# A nanobody against a Methylobacterium transcriptional regulator

A surface rich in alanine is awkward to grip. Its methyl groups offer only shallow nonpolar contact, while any polar or charged group buried nearby needs a partner to replace the water it loses. This was the problem posed by a largely helical site on a transcriptional regulator from Methylobacterium, whose sequence here may represent a single domain.

Target sequence: MEKELIRAGRALLGWSQEDLAQHSGVSRQIIARFENGSRQPHSANLQQLVSALRAAGVTEVRRKDGSAGVIASAEALQAARNAGGGSA

Starting nanobody (VHH): QVQLQESGGGLVQAGGSLRLSCAKSGRTSSTYAMGWFRQAPGKEREFVAAIFWSSGSTNYADSVKGRFTILRDKGMNTAYLQMNSLEPEDTAVYYCAALGYRSGGRRAQTFWGQGTQVTVSS

The predicted pose of the binder on its target:
């Protein structure tokens, strides 16, 4: 999963980089470097980030032509709205 | 604020079944989902299954779909993971997780159990 999709996924949940860090166990500094830099993350960090997003109801979607995105379940979107925490 | 007590781990032969339980206590009203993660030796913790507390809607890692079922009992504040057709690759420490909000409802937080060992022998 690409850095753009990780960023999009946490945005769908209303998560800050710190929220993603707390859910994934990957440090906020690593997340910031990954999202804002050109450096690819180590596979172990990527697996932790993807696992956190999946547990919260965000999954990757890929099409045959190579286009990709993320989907948040209706429940994930509702939880994000109820929390009011997405603006951070 | 939320305490999690896991049970049900153990040793089982390949093809066998186990059922994990996780009871939550404390300030549980802010929990919107519960689930399991697992960590095998030398690997990072990975998502297994989750259930949204109100709706009962579930999601699963691809590697466990069709074999594992997550359930909840709202009255008992307990989630269950039924693991069928176990394979040696399922060997790991399984951690219960509760997805919720910190006191005051402003920020998401995951609460973790202590972990329970599942060992699948060939």
């Amino acid at each position: 999963m690409e850095k753009e999709l990780i960023r999009a996924g946490r945005a769908l949940l209303g998560w800050s980089q710190e929220d993603l860090a707390q859910h994934s166990g990957v440090s906020r500094q690593i997340i910031a470097r990954f999202e804002n830099g050109s450096r690819q993350p180590h596979s172990a960090n990527l697996q932790q980030l993807v696992s956190a997003l999946r547990a919260a109801g965000v999954t990757e979607v890929r099409r045959k032509d190579g286009s990709a995105g993320v989907i948040a379940s209706a429940e994930a979107l509702q939880a994000a709205r109820n929390a009011g925490g997405g603006s951070a | 604020q939320v305490q999690l007590q896991e049970s049900g781990g153990g040793l089982v032969q390949a093809g066998g079944s186990l059922r994990l339980s996780c009871a939550k206590s404390g300030r549980t009203s802010s929990t919107y989902a519960m689930g399991w993660f697992r960590q095998a030796p030398g690997k990072e913790r990975e998502f297994v299954a989750a259930i949204f507390w109100s709706s009962g809607s579930t999601n699963y890692a691809d590697s466990v779909k069709g074999r594992f079922t997550i359930l909840r009992d709202k009255g008992m504040n307990t989630a269950y993971l039924q693991m069928n057709s176990l394979e040696p690759e399922d060997t790991a420490v399984y951690y219960c997780a509760a997805l919720g909000y910190r006191s005051g409802g402003r920020r998401a937080q995951t609460f973790w159990g202590q972990g329970t060992q599942v060992t699948v022998s060939s």

Every structure and outcome below was computed, and none rests on a binding measurement. Residues are numbered sequentially along each chain, not by an antibody scheme. Each design made one replacement in the best nanobody so far, called the reference, and was compared with it.

## CDR1 and CDR2 at the alanine-rich surface

The first design made the replacement F52→N in CDR2, where the phenylalanine had rested against the target's E75 and A76. Predicted affinity was far lower. The complex could not be modelled reliably, but a small, polar amide was probably a poor substitute for a broad nonpolar ring.

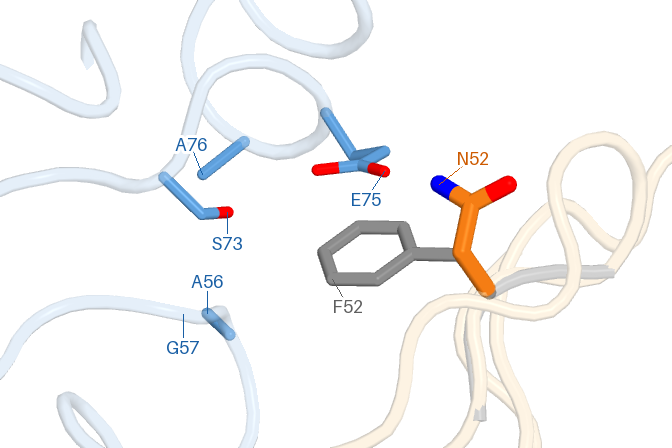
F52→N laid onto the reference pose near the target's A56, G57, S73, E75 and A76, with the old side chain gray, the new one orange and target residues blue. Each close-up shows one of several predicted models, with close polar atoms joined by dashes; the text follows the consensus of the predictions, so the two can differ.

F52→W exchanged the same ring, beside the target's E75 and A76, for a larger one. This design underperformed in silico, though less severely than the asparagine version. Its placement was also uncertain. Aromatic character may have preserved some of the fit, with the indole too bulky to preserve all of it.

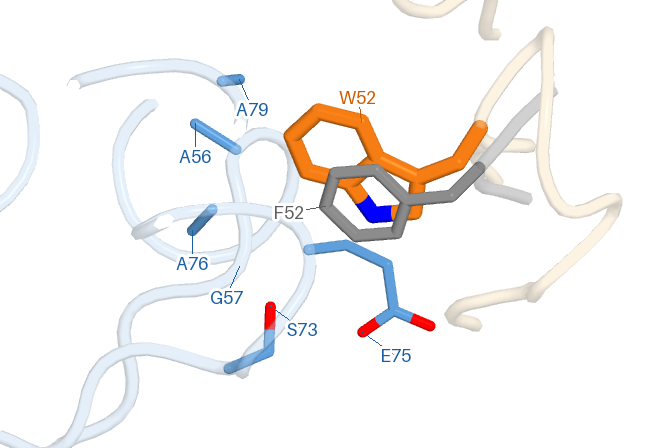
F52→W among the target's A56, G57, S73, E75, A76 and A79.

In CDR1, Y32→I replaced a tyrosine that lay against the target's A79. The design underperformed by a wide margin in silico. No dependable binding arrangement emerged. Isoleucine is hydrophobic, but it is shorter, branches near the backbone and has no hydroxyl, so it probably could not do the tyrosine's work.

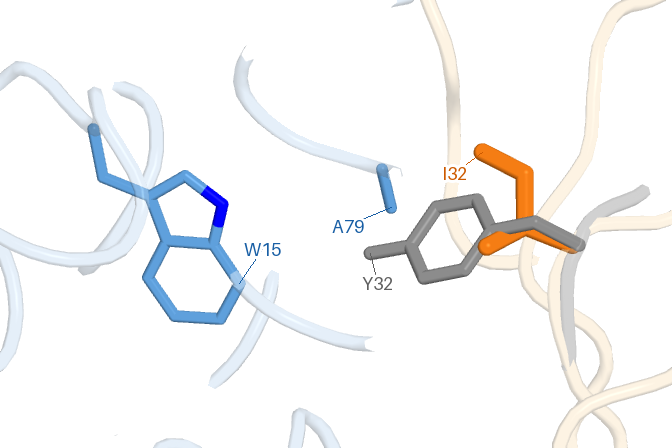
Y32→I superimposed on the reference pose, with the target's W15 and A79.

## CDR3 and the target's helices

L99→A shortened a CDR3 leucine that had been in contact with the target's A56. Predicted affinity fell sharply, and the model no longer settled on a clear complex. Since the target's alanine contributes just a methyl group, the nanobody presumably had to supply the bulk that closed the space between them.

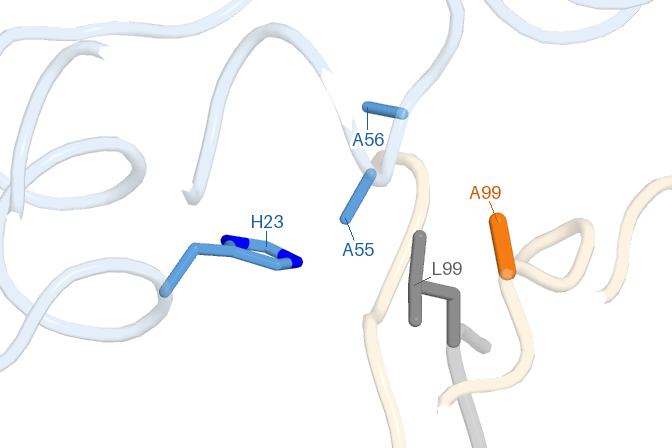
L99→A beside the target's H23, A55 and A56.

Further along CDR3, R107→N replaced an arginine that leaned on the target's E18 and formed a salt bridge with its D19. Predicted affinity was essentially unchanged, and the reference stayed. The asparagine only brushed D19. The salt bridge therefore seemed to be worth little, as is common when water competes for both charges.

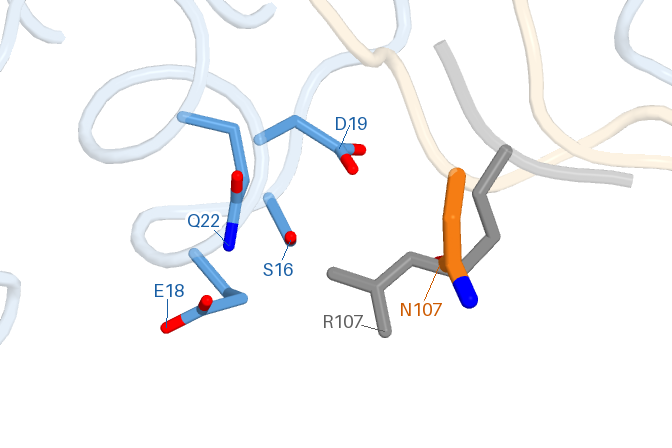
R107→N with the target's S16, E18, D19 and Q22.

The next design, A108→I, enlarged a CDR3 alanine that sat against the target's H23. It clearly outperformed the reference in silico and took its place. The isoleucine kept the contact with H23, and a backbone hydrogen bond now joined the two residues.

The interface also shifted elsewhere. The nanobody's Y32 came against the target's A56 and formed hydrogen bonds to the backbone of A56 and A76. Meanwhile, the nanobody's F52 lost the target's A76, its Y101 lost A83, and its D62 gave up a salt bridge with R54. The larger side chain may have seated the whole nanobody more favorably, so the gain need not have been local.

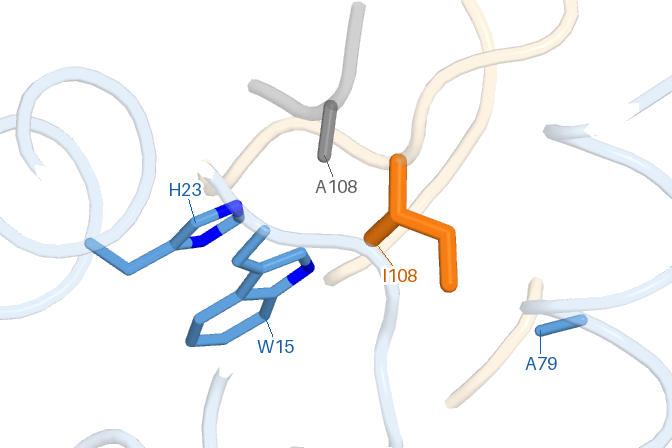
A108→I near the target's W15, H23 and A79.

## Rings and loop shape across the CDRs

With I108 in place, Y32→L replaced a tyrosine that now touched the target's A56, E75 and A79 and hydrogen-bonded to the backbone of A56 and A76. Predicted affinity was much lower. The resulting pose was too uncertain to interpret. Leucine has neither a flat ring nor a polar side-chain group, and both losses probably mattered.

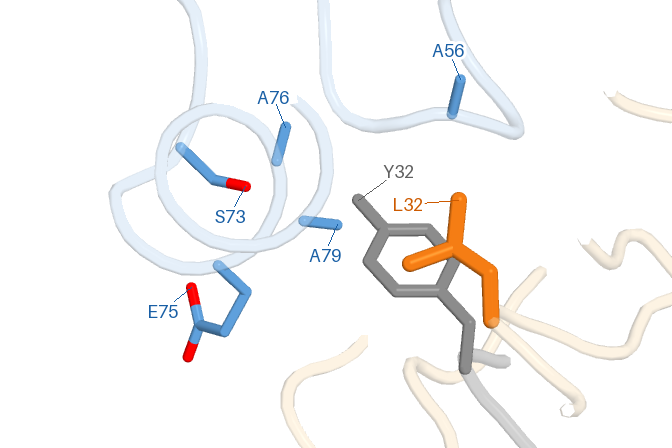
Y32→L amid the target's A56, S73, E75, A76 and A79.

F52→V trimmed the CDR2 ring, which in this reference covered the target's A56, G57, S73 and E75. In silico, the design underperformed badly, and it yielded no trustworthy complex. Valine was likely too short to span that patch, which suggested that nonpolar character alone was insufficient.

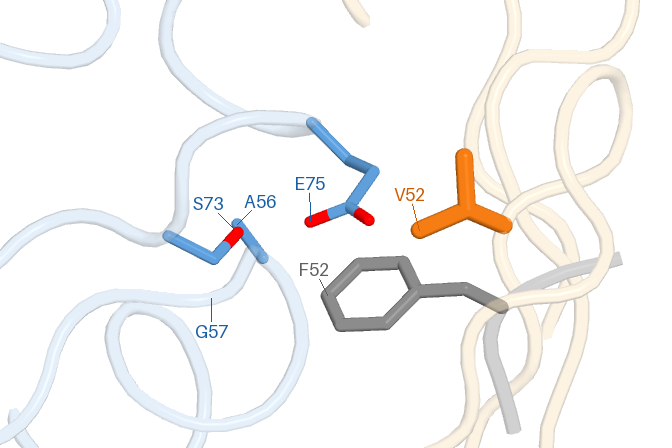
F52→V facing the target's A56, G57, S73 and E75.

R107→P put proline in place of the CDR3 arginine paired with the target's D19. A large drop in predicted affinity followed, and the nanobody's position became unclear. Loss of charge was an unlikely explanation, because neutral asparagine had been tolerated. More probably, proline's restricted backbone and missing amide hydrogen distorted the loop next to the nanobody's I108.

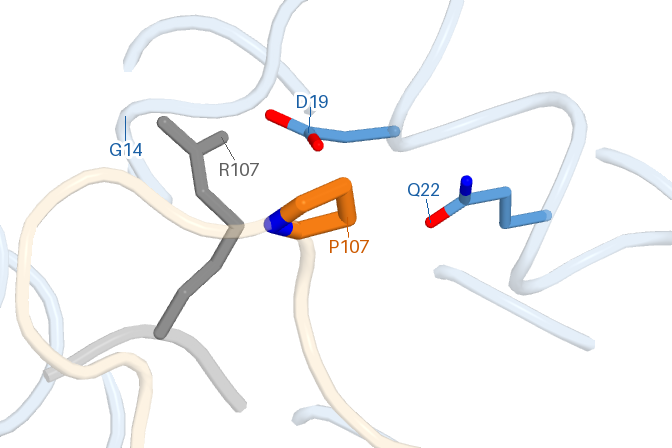
R107→P laid onto the reference pose, alongside the target's G14, D19 and Q22.

T110→W replaced a small CDR3 threonine that hydrogen-bonded to the target's H23. The design greatly underperformed the reference in silico. There was no credible pose to inspect, but the replacement removed the hydroxyl and added a bulky indole. Lost hydrogen bonding, crowding or both could have been responsible.

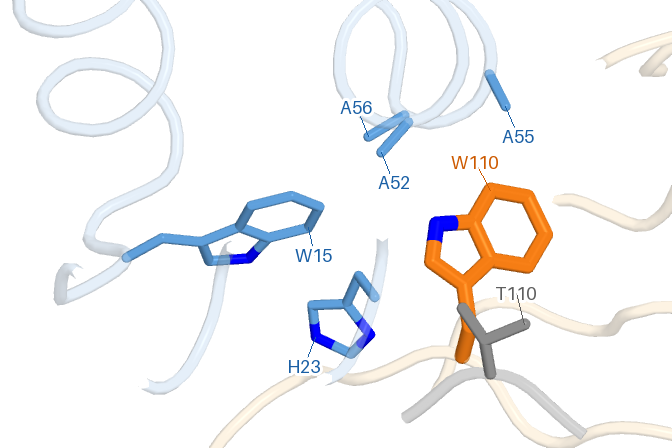
T110→W with the target's W15, H23, A52, A55 and A56.

Y101→F removed just the hydroxyl from a CDR3 tyrosine that grazed the target's A79. Predicted affinity was nonetheless far lower. The phenylalanine made no consistent contact with the target. So faint an original contact did not explain so large an effect, although the hydroxyl may have helped to organize the loop.

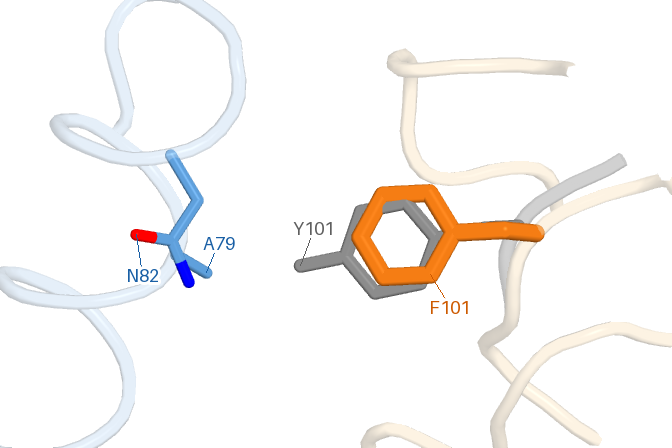
Y101→F near the target's A79 and N82.

## The rim and the CDR2 patch

S30→R lengthened a CDR1 serine that had no persistent contact with the target. Predicted affinity was distinctly higher, and this design became the reference, carrying R30 along with I108. The arginine made only glancing contact with the target's N82, too little to account for the gain. Its positive charge may have suited the nearby surface, but that remained conjecture.

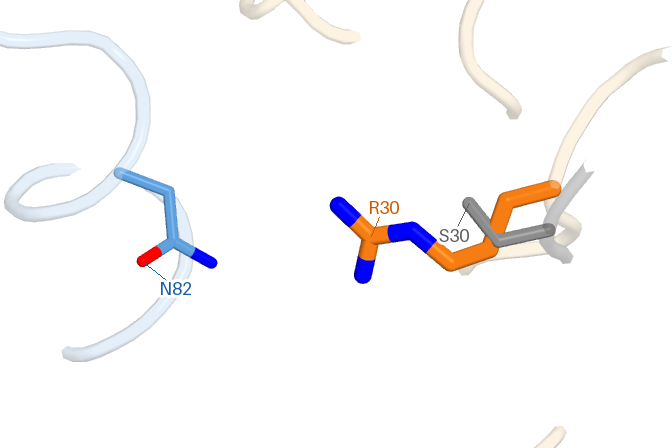
S30→R and the target's N82.

F52→M substituted a flexible nonpolar chain for the ring lying over the target's A56, G57, S73 and E75. The design underperformed heavily in silico. Methionine still reached A56, G57 and E75, but not S73. The nanobody's Y32 traded the target's A79 for A76, and its S55 gained a backbone hydrogen bond to E75, while its framework residues E44 and E46 lost contact with the target's Q48 and Q47. A rigid, flat ring apparently held the interface in register better than a flexible chain could.

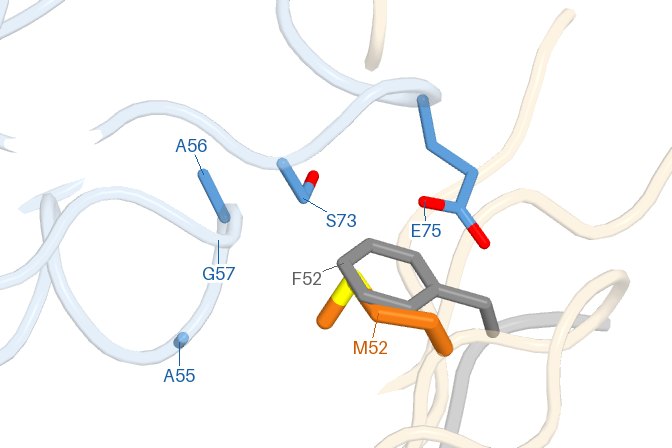
F52→M against the target's A55, A56, G57, S73 and E75.

In CDR3, Q109→Y replaced a glutamine that only skimmed the target's Q22 and H23. This design plainly outperformed the reference in silico, and Y109 was carried forward with R30 and I108. The tyrosine lay against Q22. Its ring probably gave that side chain a broader, less mobile surface to rest on, turning a marginal contact into a useful one.

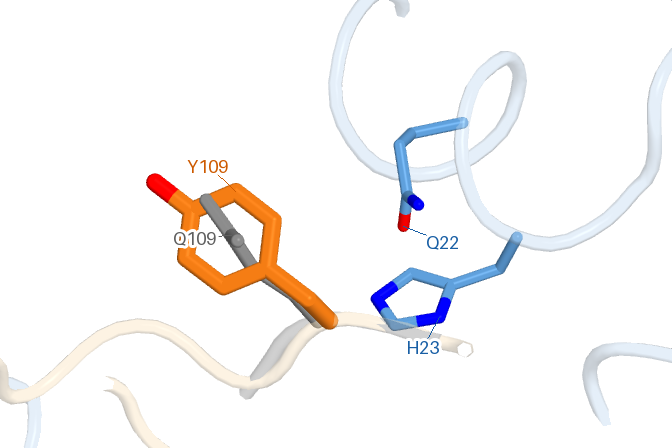
Q109→Y beside the target's Q22 and H23.

## Around the target's E75 and D19

F52→R brought a positive charge to the CDR2 position that contacted the target's A56, G57, S73 and E75. Predicted affinity was far below that of the reference, and no well-defined complex was obtained. Although arginine could in principle pair with E75, the rest of the patch was uncharged. Burying a charge there while giving up the ring probably cost more than any pairing returned.

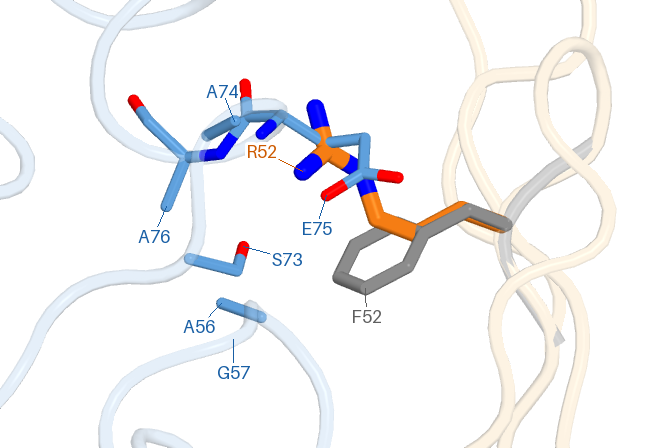
F52→R superimposed on the reference pose, with the target's A56, G57, S73, A74, E75 and A76.

S57→D replaced a CDR2 serine that hydrogen-bonded to the target's E75. The design underperformed by a large margin in silico. The aspartate sat close to E75, so a hydrogen-bond donor had given way to a like charge, and repulsion was the likely cause.

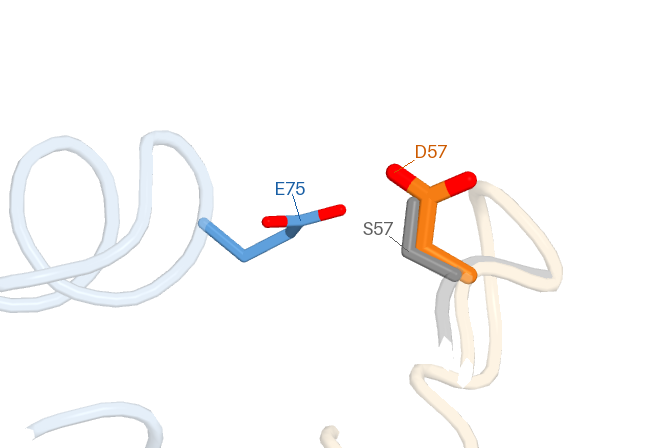
S57→D next to the target's E75.

R107→K exchanged the arginine in the salt bridge with the target's D19 for the other strongly basic residue. The design performed about as well as the reference in silico and was not adopted. Lysine kept the salt bridge. Together with the asparagine and proline results, this suggested that the position depended more on backbone shape than on a particular side-chain contact.

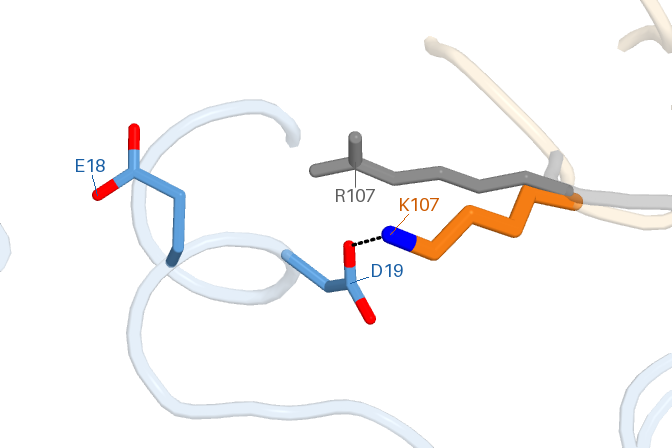
R107→K with the target's E18 and D19.

S57→E placed a longer acid at the serine that hydrogen-bonded to the target's E75. Predicted affinity was again much lower. The glutamate also ended up near E75, and its extra methylene apparently did not let it escape the repulsion.

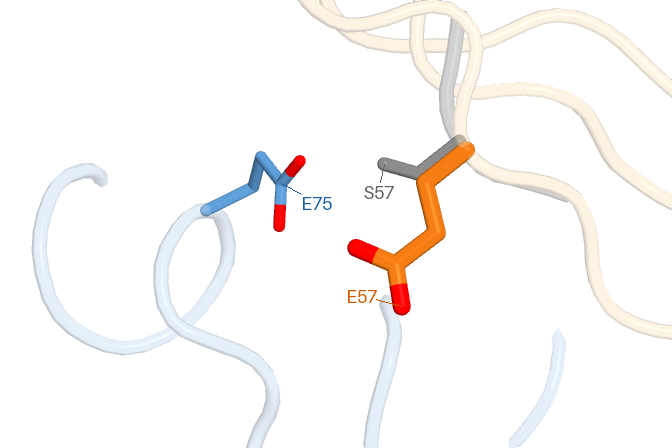
S57→E close to the target's E75.

Y32→M replaced the CDR1 tyrosine that touched the target's A56, E75 and A79 and hydrogen-bonded to the backbone of A56 and A76. This design underperformed in silico, though by less than the isoleucine and leucine designs had against their references. Methionine retained only the contact with A79. Its longer, unbranched chain may have mimicked some of the tyrosine's reach, but it could not supply the hydroxyl.

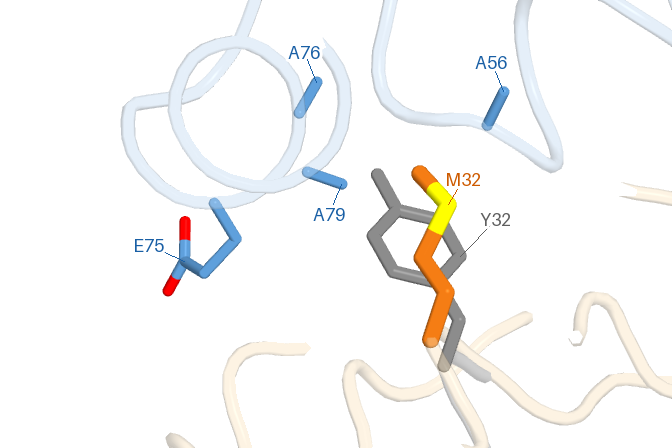
Y32→M among the target's A56, E75, A76 and A79.

## The resulting complex

The best design combined S30→R + A108→I + Q109→Y. Its predicted affinity was far higher than that of the starting nanobody, and its interface was modelled with confidence.

Final nanobody: QVQLQESGGGLVQAGGSLRLSCAKSGRTSRTYAMGWFRQAPGKEREFVAAIFWSSGSTNYADSVKGRFTILRDKGMNTAYLQMNSLEPEDTAVYYCAALGYRSGGRRIYTFWGQGTQVTVSS

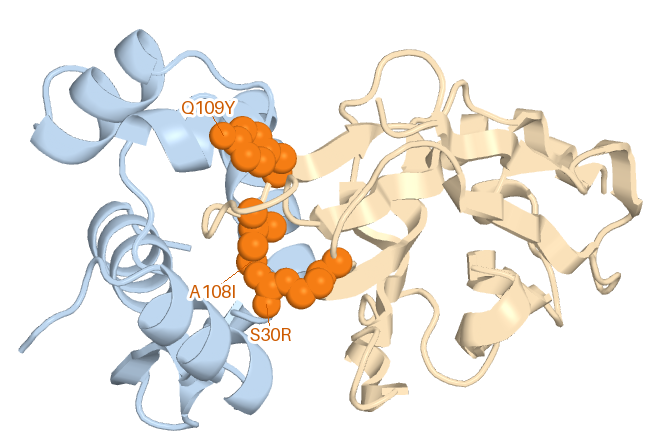
The whole final complex, with the target pale blue, the nanobody pale orange and the side chains that differ from the start shown as orange spheres.

## What this target wants from a binder

The predictions favored a closely fitted cover for the target's small residues around A56. On the nanobody, that meant tyrosine at 32, offering both a ring and hydrogen bonds to the target's backbone, phenylalanine at 52, and the bulk of leucine at 99. The nanobody's framework F37 and F47 extended this cover over the target's S51 and A55, while its N59 and Y60 hydrogen-bonded to the target's R54, although none of these was varied.

At the target's Q22 and H23, the models preferred a larger nonpolar residue, isoleucine, at nanobody position 108, tyrosine at 109 and the small, hydrogen-bonding threonine at 110. Near the target's E75, they preferred the neutral donor serine at nanobody position 57. Arginine at 30 and tyrosine at 101 were also favored, for reasons their contacts left unexplained. Position 107 accepted arginine, lysine or asparagine, so its salt bridge appeared optional.

The predictions argued against acids facing the target's E75, proline at nanobody position 107, tryptophan at 110, a shortened side chain at 99 and removal of the hydroxyl at 101. Above all, they favored keeping the nanobody's Y32 and F52, where every alternative tried lowered predicted affinity.